Side-chain swaps in a nanobody against a RiboL-PSP-HEPN domain-containing protein

The target, a RiboL-PSP-HEPN domain-containing protein from Pseudomonadota (possibly one domain of it): MNKQQSVSRIHVRYKRFQKEQRDIWESFCLIDFYAPKIKDAIKDDVFPQLTFDRIWNDTPKVVKKDDIYGALHSLSIKGNYRRTLLEAVLTFEDYITDVIQGVYLDIPHKLAASGKDDSTSNTQKIIKLILDSEDKSEIVERLVEEKIRGIFYGNPLDVFESDKAKLELGDYFKSNHQDEMKIIKKAIAIRNIVAHNNGKIDRKYIREADKNASLGTKVVIEREFLKDVVYALSLVAAHTARLVVEKIYKETPSGKLGQAIKAFNRKS

The starting binder, a 116-residue nanobody (VHH): QLQLVESGGGLVQAGGSLRLSCTASGSANGMGWFRQGPGKEREFVAYIFFIEDPIYYADSVKGRFTISRDNAKNTLYLQMNSLKSEDTAVYYCAARTYDGRIRRVWGKGTRVTVSS

Co-folded model of the target and the binder:
Amino acid sequence: MNKQQSVSRIHVRYKRFQKEQRDIWESFCLIDFYAPKIKDAIKDDVFPQLTFDRIWNDTPKVVKKDDIYGALHSLSIKGNYRRTLLEAVLTFEDYITDVIQGVYLDIPHKLAASGKDDSTSNTQKIIKLILDSEDKSEIVERLVEEKIRGIFYGNPLDVFESDKAKLELGDYFKSNHQDEMKIIKKAIAIRNIVAHNNGKIDRKYIREADKNASLGTKVVIEREFLKDVVYALSLVAAHTARLVVEKIYKETPSGKLGQAIKAFNRKS
Amino acid sequence: QLQLVESGGGLVQAGGSLRLSCTASGSANGMGWFRQGPGKEREFVAYIFFIEDPIYYADSVKGRFTISRDNAKNTLYLQMNSLKSEDTAVYYCAARTYDGRIRRVWGKGTRVTVSS
């Protein structure tokens, strides 16, 4: 049986995610610390003149002190925060996608039953397709991609609060981590308006993330909220892998995942 | 790398029974039986997935064929009862593996002939 290989892949993937999230947070901290100091030091001519490469030609642009000051200011109050939130959410979604993909490729009946149409007739149709098509592996892989995209469409938190993905998560997050789910929901809503509306609050954001927000104003991402986001994403990532390993593969988490679960349990 | 060795095929009279075996040389995520009759495309017969152990049968064999496995021997069985002439085919053992990509591995097949 290939169960041990599947569990090993989940542990390796979690270890990579943990490193990715640590690198994201540490990069945020470095920029948050140094950008204001460099901004202030520009006035004193401490640094050599900056040029930057142009994308479209070989003629470098000499960057004026006022332009450097403005760029570092914008980075300090906005750019570092937005990029960190976007990257943390993206890396988390990629991690969850990889976990789901591994489960669906291991356990085709979960793939077949996933999503809104889990009727017996539809599930049996998909199973027959998988069995008839595995020599034509691109068909099965495309089906997996379509199912995962459908799961993340609309409300990505449905993975954690419903059985649509068939990950055996039950009520765990709804019962035990409501605060973290609210934080992640707000983080995803902010990512969406930053990516698609230049950070301007819209009616969907007010309805789904913050009823007290002012329509049309730019969202503000505070440092403590961003720290809470990275923590919540890390907690949910660890417990998702734990539950999959325990409930689906009937194994015990170990290594970095096991250590992380113990650390999160001590804090709560 | 994974190899499958079938055995148990042969000649049998209609209404009779036959048991096919398939021994795997390594780990798989699922195993099953397919068949190819004279002038026909290869078709699914029975399959078991090894995680959660769901079993699937083609409609044409439900109630007559039973798939099973012996994990200690790494062996898959197909018990074929109430055999009909349309069951005449080469029966192939197949296994699936996943190491970042799904692969299907086939045995060489074993012939089953059902005489009237």

The site is mostly helical. It has hydrophobic residues such as L105, I107, P108, I127, I130, L131 and V140, alongside polar and charged ones such as N2, R9, R13, D106, H109, E134 and E141. Numbering runs sequentially along each chain and follows no antibody scheme.

Every structure and binding change here is a computed prediction, not a measurement. Each step makes its swaps in the parent, meaning the best design so far.

Step 1. The swap is R96F. Binder R96 forms a salt bridge with target E134, hydrogen-bonds to the L105 backbone and lies against P108 and E134. As a variant of the parent, R96F is a weaker predicted binder. It has no reliable pose, so new contacts can't be read, but a phenyl ring can supply neither polar bond, which may be the cost in this background. The parent stays.

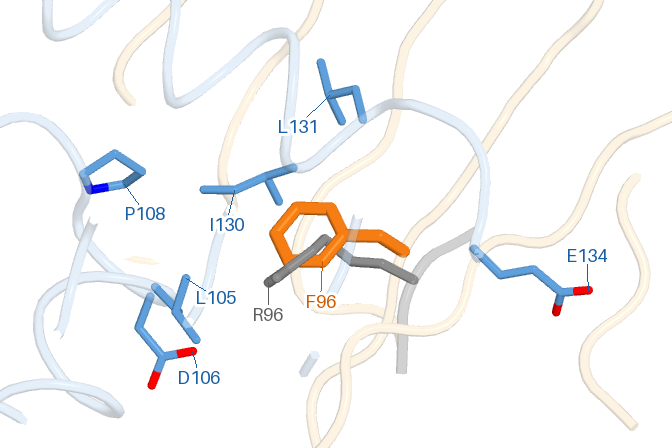
R96F beside target L105, P108 and E134, with the old side chain gray, the new one orange and target residues blue. These views use one predicted model apiece and draw its polar contacts as dashes; the text follows the consensus of the predictions, so the two can differ.

Step 2. In F50V+R96F+G100F, binder F50 starts against target M1, R96 holds L105 and E134, and G100 has no lasting contact. Once these swaps are in the sequence, expected affinity is lower. The binder's placement is uncertain, and all we learn is that these two companions together don't rescue R96F. None is kept.

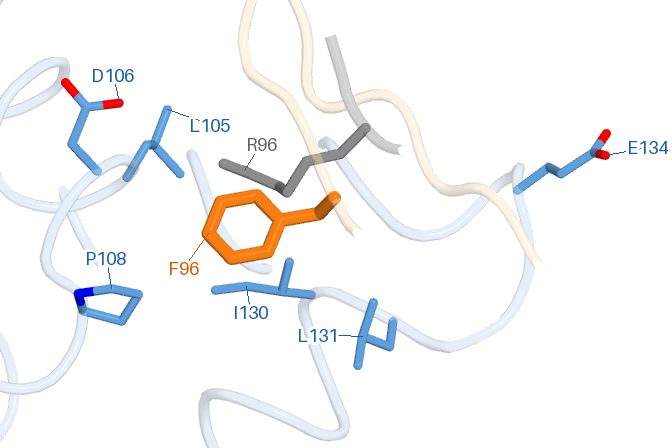
R96F near target L105, I130, L131 and E134.

Step 3. Next is E52D+Y56F+R96I+I102N. Besides R96, this replaces binder E52, which bonds to target H109 and K110 but sits near the like-charged E168; Y56, which rests on I127; and I102, which meets L105, E134 and V140. The prediction labels the set affinity-reducing, and it is dropped. No dependable pose emerges. Losing the arginine's bonds and putting an amide against hydrophobic residues are both plausible causes.

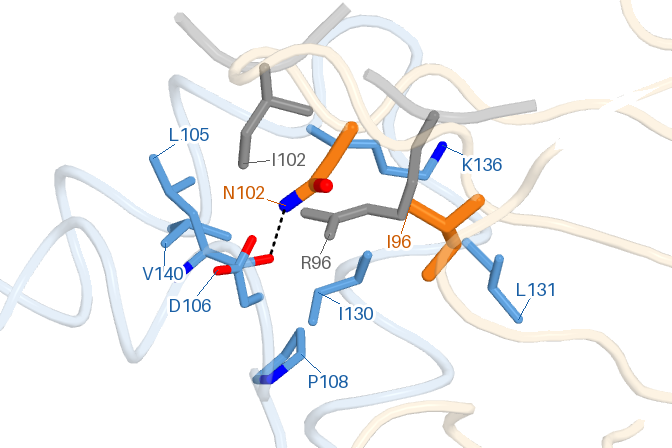
I102N and R96I with target L105, P108, K136 and V140.

Step 4. With I51M+R96Q+D99P, R96 changes alongside binder I51, nestled against target D106, I107 and Y249, and D99, which grazes R9. Given these swaps, modelled binding drops, and the parent stands. The complex is too uncertain to inspect. Glutamine can't keep the salt bridge and proline may strain the loop, but no swap is isolated.

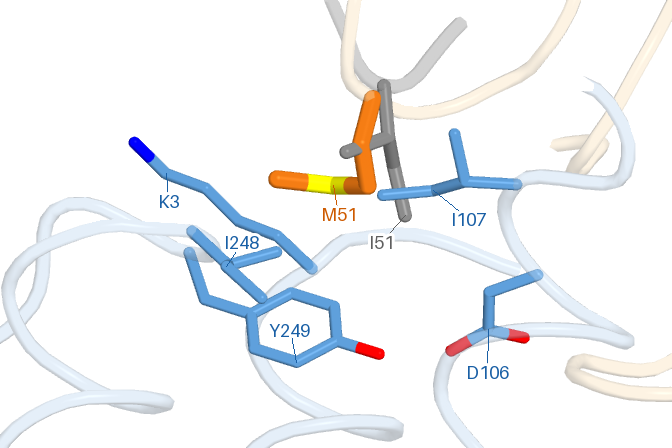
I51M among target K3, D106, I107, I248 and Y249.

Step 5. S27G+T97S+R101K changes binder S27, which brushes target M1 and N2; T97, which has no steady partner; and R101, which just reaches E141. This variant is predicted to engage the target more strongly than the parent does. None of the new residues holds a contact, so the contacts don't explain the gain, though altered loop flexibility might. This becomes the parent.

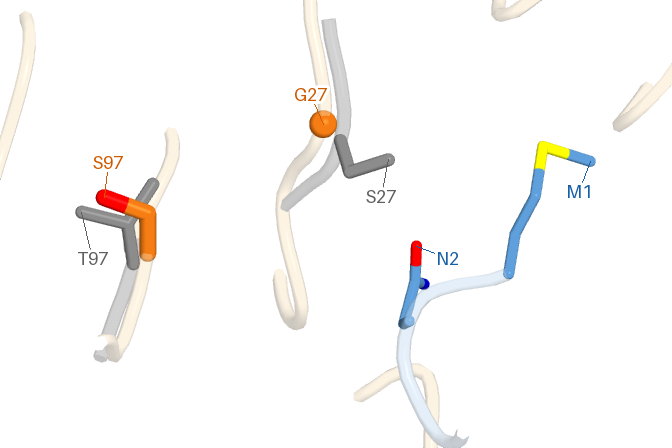
S27G and T97S, with target M1 and N2.

Step 6. I51V+E52G+P54S+R96L replaces binder I51 (against target D106, I107 and Y249), E52 (H109 and K110), P54 (H109) and R96 (L105, P108 and E134). The computed verdict: a far worse binder. There is no trustworthy pose. Trimming three contacting side chains while removing the arginine probably takes away too much support. The set is discarded.

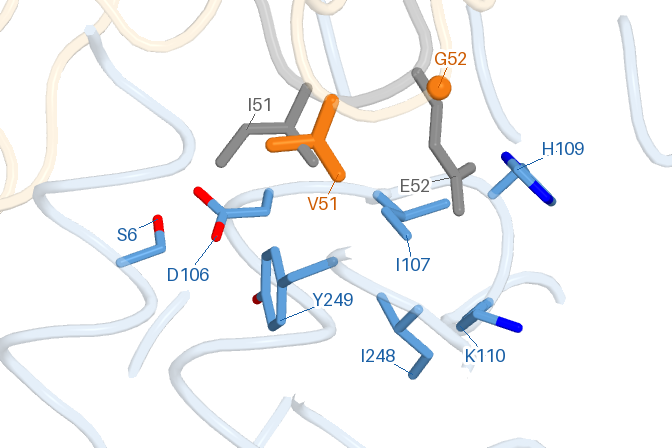
I51V and E52G near target I107, H109, K110 and Y249.

Step 7. R96F comes up alone on the step 5 parent, where binder R96 still bonds to target E134 and the L105 backbone. The variant is a weaker predicted binder and isn't kept. It can't be placed with confidence, and the step 5 swaps apparently don't make up for the lost polar bonds.

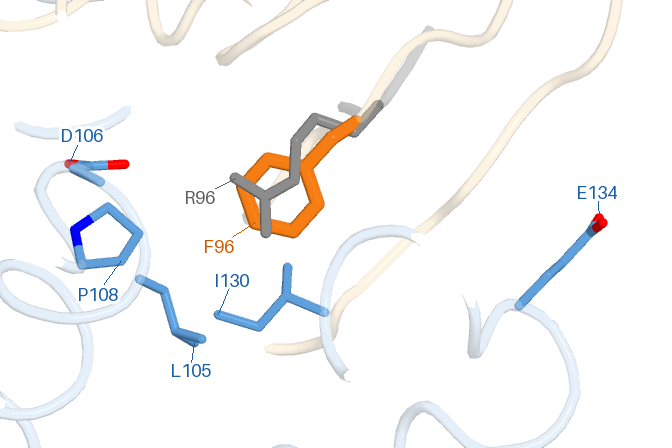
R96F with target L105, D106, P108, I130 and E134.

Step 8. The swaps are A28K+F50V+Y56L+Y98N. Binder A28 makes a backbone hydrogen bond to target N2, F50 now has no stable contact, and Y56 leans on I127. Y98 covers R9 and L105 and bonds to R9 through its backbone. With these swaps in, expected affinity is far lower, so the parent remains. No clear pose results. Losing two contacting tyrosine rings is a reasonable suspect.

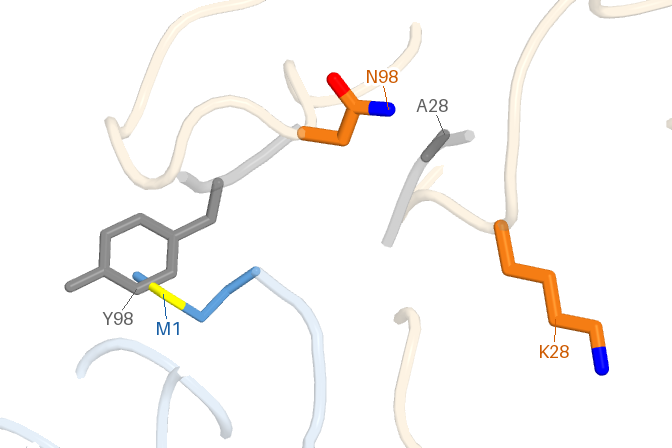
Y98N and A28K with target M1, the old binder laid onto the new pose.

Step 9. F50V+P54E+R96F alters the unengaged binder F50, P54 against target H109, and R96 at L105, P108 and E134. The set is classed as strongly affinity-reducing in the prediction, and is left behind. With no settled pose, contacts can't say why it fares so poorly.

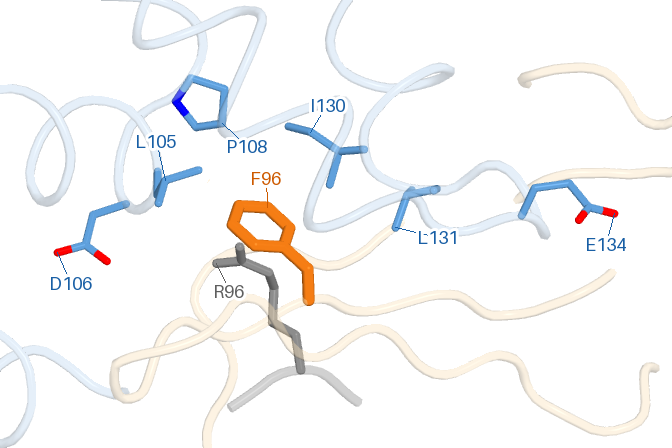
R96F alongside target L105, P108, L131 and E134.

Step 10. In Y47R+I51N+Y56Q, binder Y47 starts on target L131, I51 on D106, I107 and Y249, and Y56 on I127. Modelled binding drops steeply, and the parent is unchanged. The pose is unresolved, but each swap presents a charged or polar group to a largely hydrophobic surface, which likely gives up favorable burial.

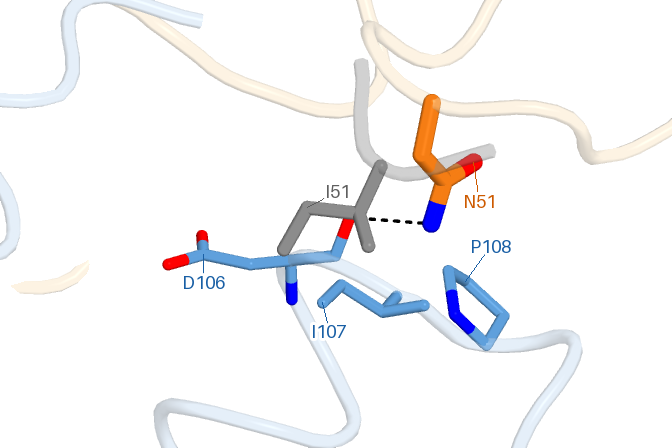
I51N with target D106, I107 and P108, the old binder overlaid on the new pose.

Step 11. Now take G30A+P54E+R96F+G100F. Binder G30 has no regular contact, P54 meets target H109, R96 holds L105, P108 and E134, and G100 skims R9. This variant is predicted to engage the target more strongly than the parent, and replaces it. The pose shifts. F96 lies on L105 and I130, F100 lies against R9 and R13, and E54 meets P108 and H109, bonding to the H109 backbone. A30 makes no steady contact. Elsewhere, binder F34, F49 and I51 gain target D132, I130 and K3 respectively, while binder A28, E52 and R104 lose their bonds to N2, K110 and L131. The shifted pose plausibly lets hydrophobic burial and aromatic packing on arginines repay the lost bonds. R96F lost with G100F in step 2 and with P54E in step 9, both times alongside F50V, so the difference could be the full combination, A30 or keeping F50.

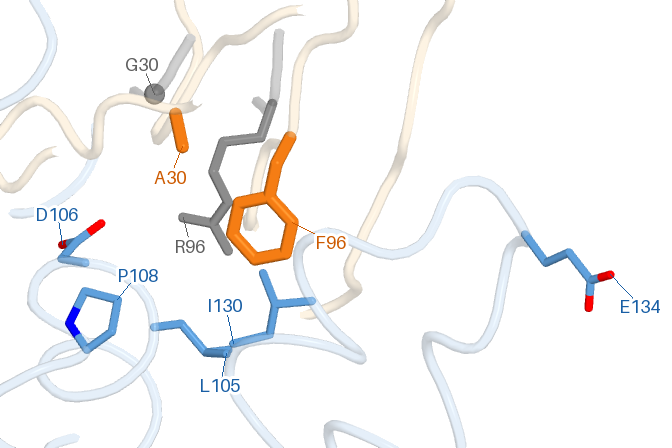
R96F and G30A, with target L105, P108, I130 and E134.

Step 12. I102S changes a binder residue that sits against target L105, S137, V140 and E141, with a backbone hydrogen bond to E141. The prediction: a far worse binder. S102 only grazes S137. Binder F34, F49 and F100 lose their packing on D132, I130 and R9, and new contacts from A28, E54 and F96 don't compensate. Serine seems too small and polar to cover L105 and V140, so I102 stays.

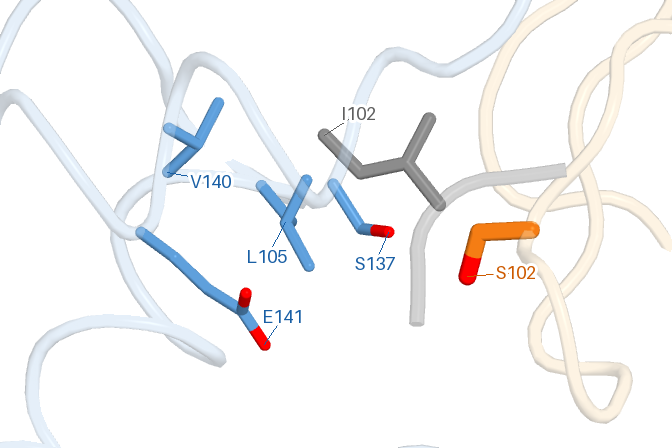
I102S with target L105, S137, V140 and E141.

Step 13. D53G replaces a binder aspartate that has no persistent target contact. The variant is a stronger predicted binder and becomes the parent. G53 holds no contact either, but the binder's A28 backbone now bonds to target Q5 and R104 to the E134 backbone, while F49 leaves L131. The effect looks indirect, perhaps from a freer turn or less crowding of negative charge between binder E52 and E54.

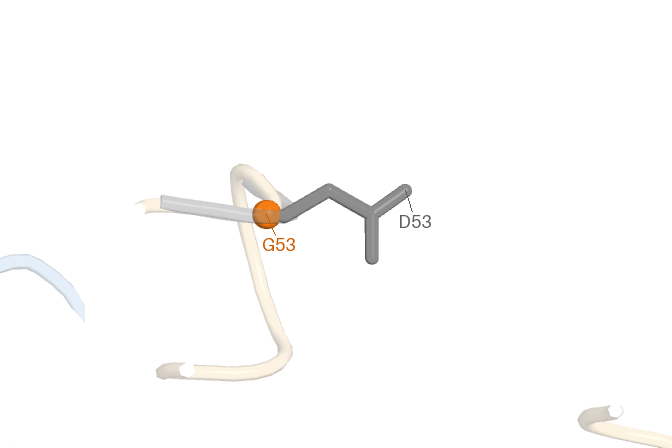
D53G, with no target residue close enough to draw.

Step 14. The swaps are N29P+I51L+Y98F+R104E. Binder N29 hydrogen-bonds to target D106, I51 meets K3, D106, I107 and Y249, Y98 spans R9, Q101, G102 and L105, and R104 bonds to the D132 and E134 backbones. Once these are in, expected affinity is far lower, and the parent stands. There is no credible pose. Proline and glutamate remove hydrogen-bond donors, and E104 would face an acidic loop, but the two milder swaps can't be cleared.

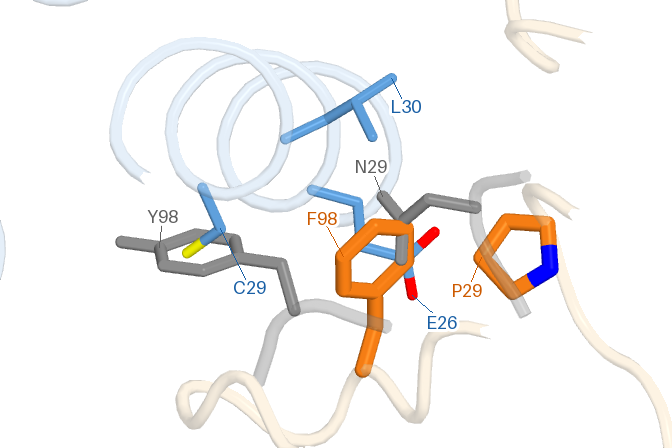
Y98F and N29P with target E26, C29 and L30, the old binder superposed on the new pose.

The best design is the one from step 13, carrying S27G+G30A+D53G+P54E+R96F+T97S+G100F+R101K. It is predicted to bind far better than the start, with moderate confidence in the interface.

Its sequence: QLQLVESGGGLVQAGGSLRLSCTASGGANAMGWFRQGPGKEREFVAYIFFIEGEIYYADSVKGRFTISRDNAKNTLYLQMNSLKSEDTAVYYCAAFSYDFKIRRVWGKGTRVTVSS

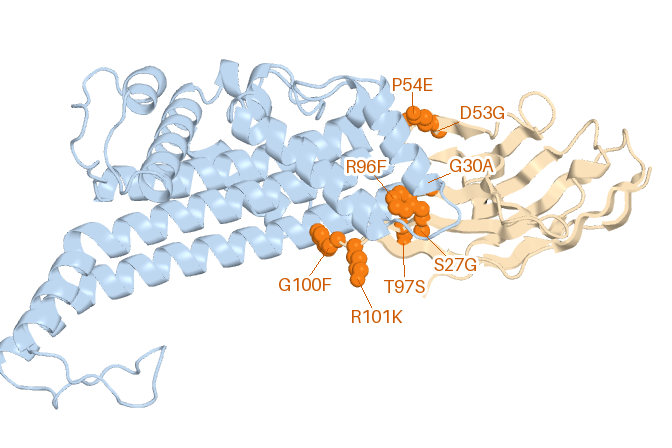
The whole final complex, target pale blue and binder pale orange, with side chains that differ from the start as orange spheres.

So what does this target want? The predictions favor hydrophobic cover with hydrogen bonds around it. The clearest case is binder I102, where a bulky nonpolar side chain over target L105 and V140 does far better than serine. They also favor keeping I51 near I107 and Y249, aromatic Y47 and Y56 on L131 and I127, Y98 on R9 and L105, and the donors N29 and R104, though these were only changed in groups.

At binder position 96, the models favor arginine paired with target E134 in the original pose, and phenylalanine on L105 and I130 when it comes with A30, E54 and F100. Positions without direct contact matter too, with glycine favored over aspartate at 53. The predictions argue against polar swaps on the hydrophobic patches and against introducing F96 alone, and more tentatively against a negative charge facing the target's acidic D132 to D135 loop.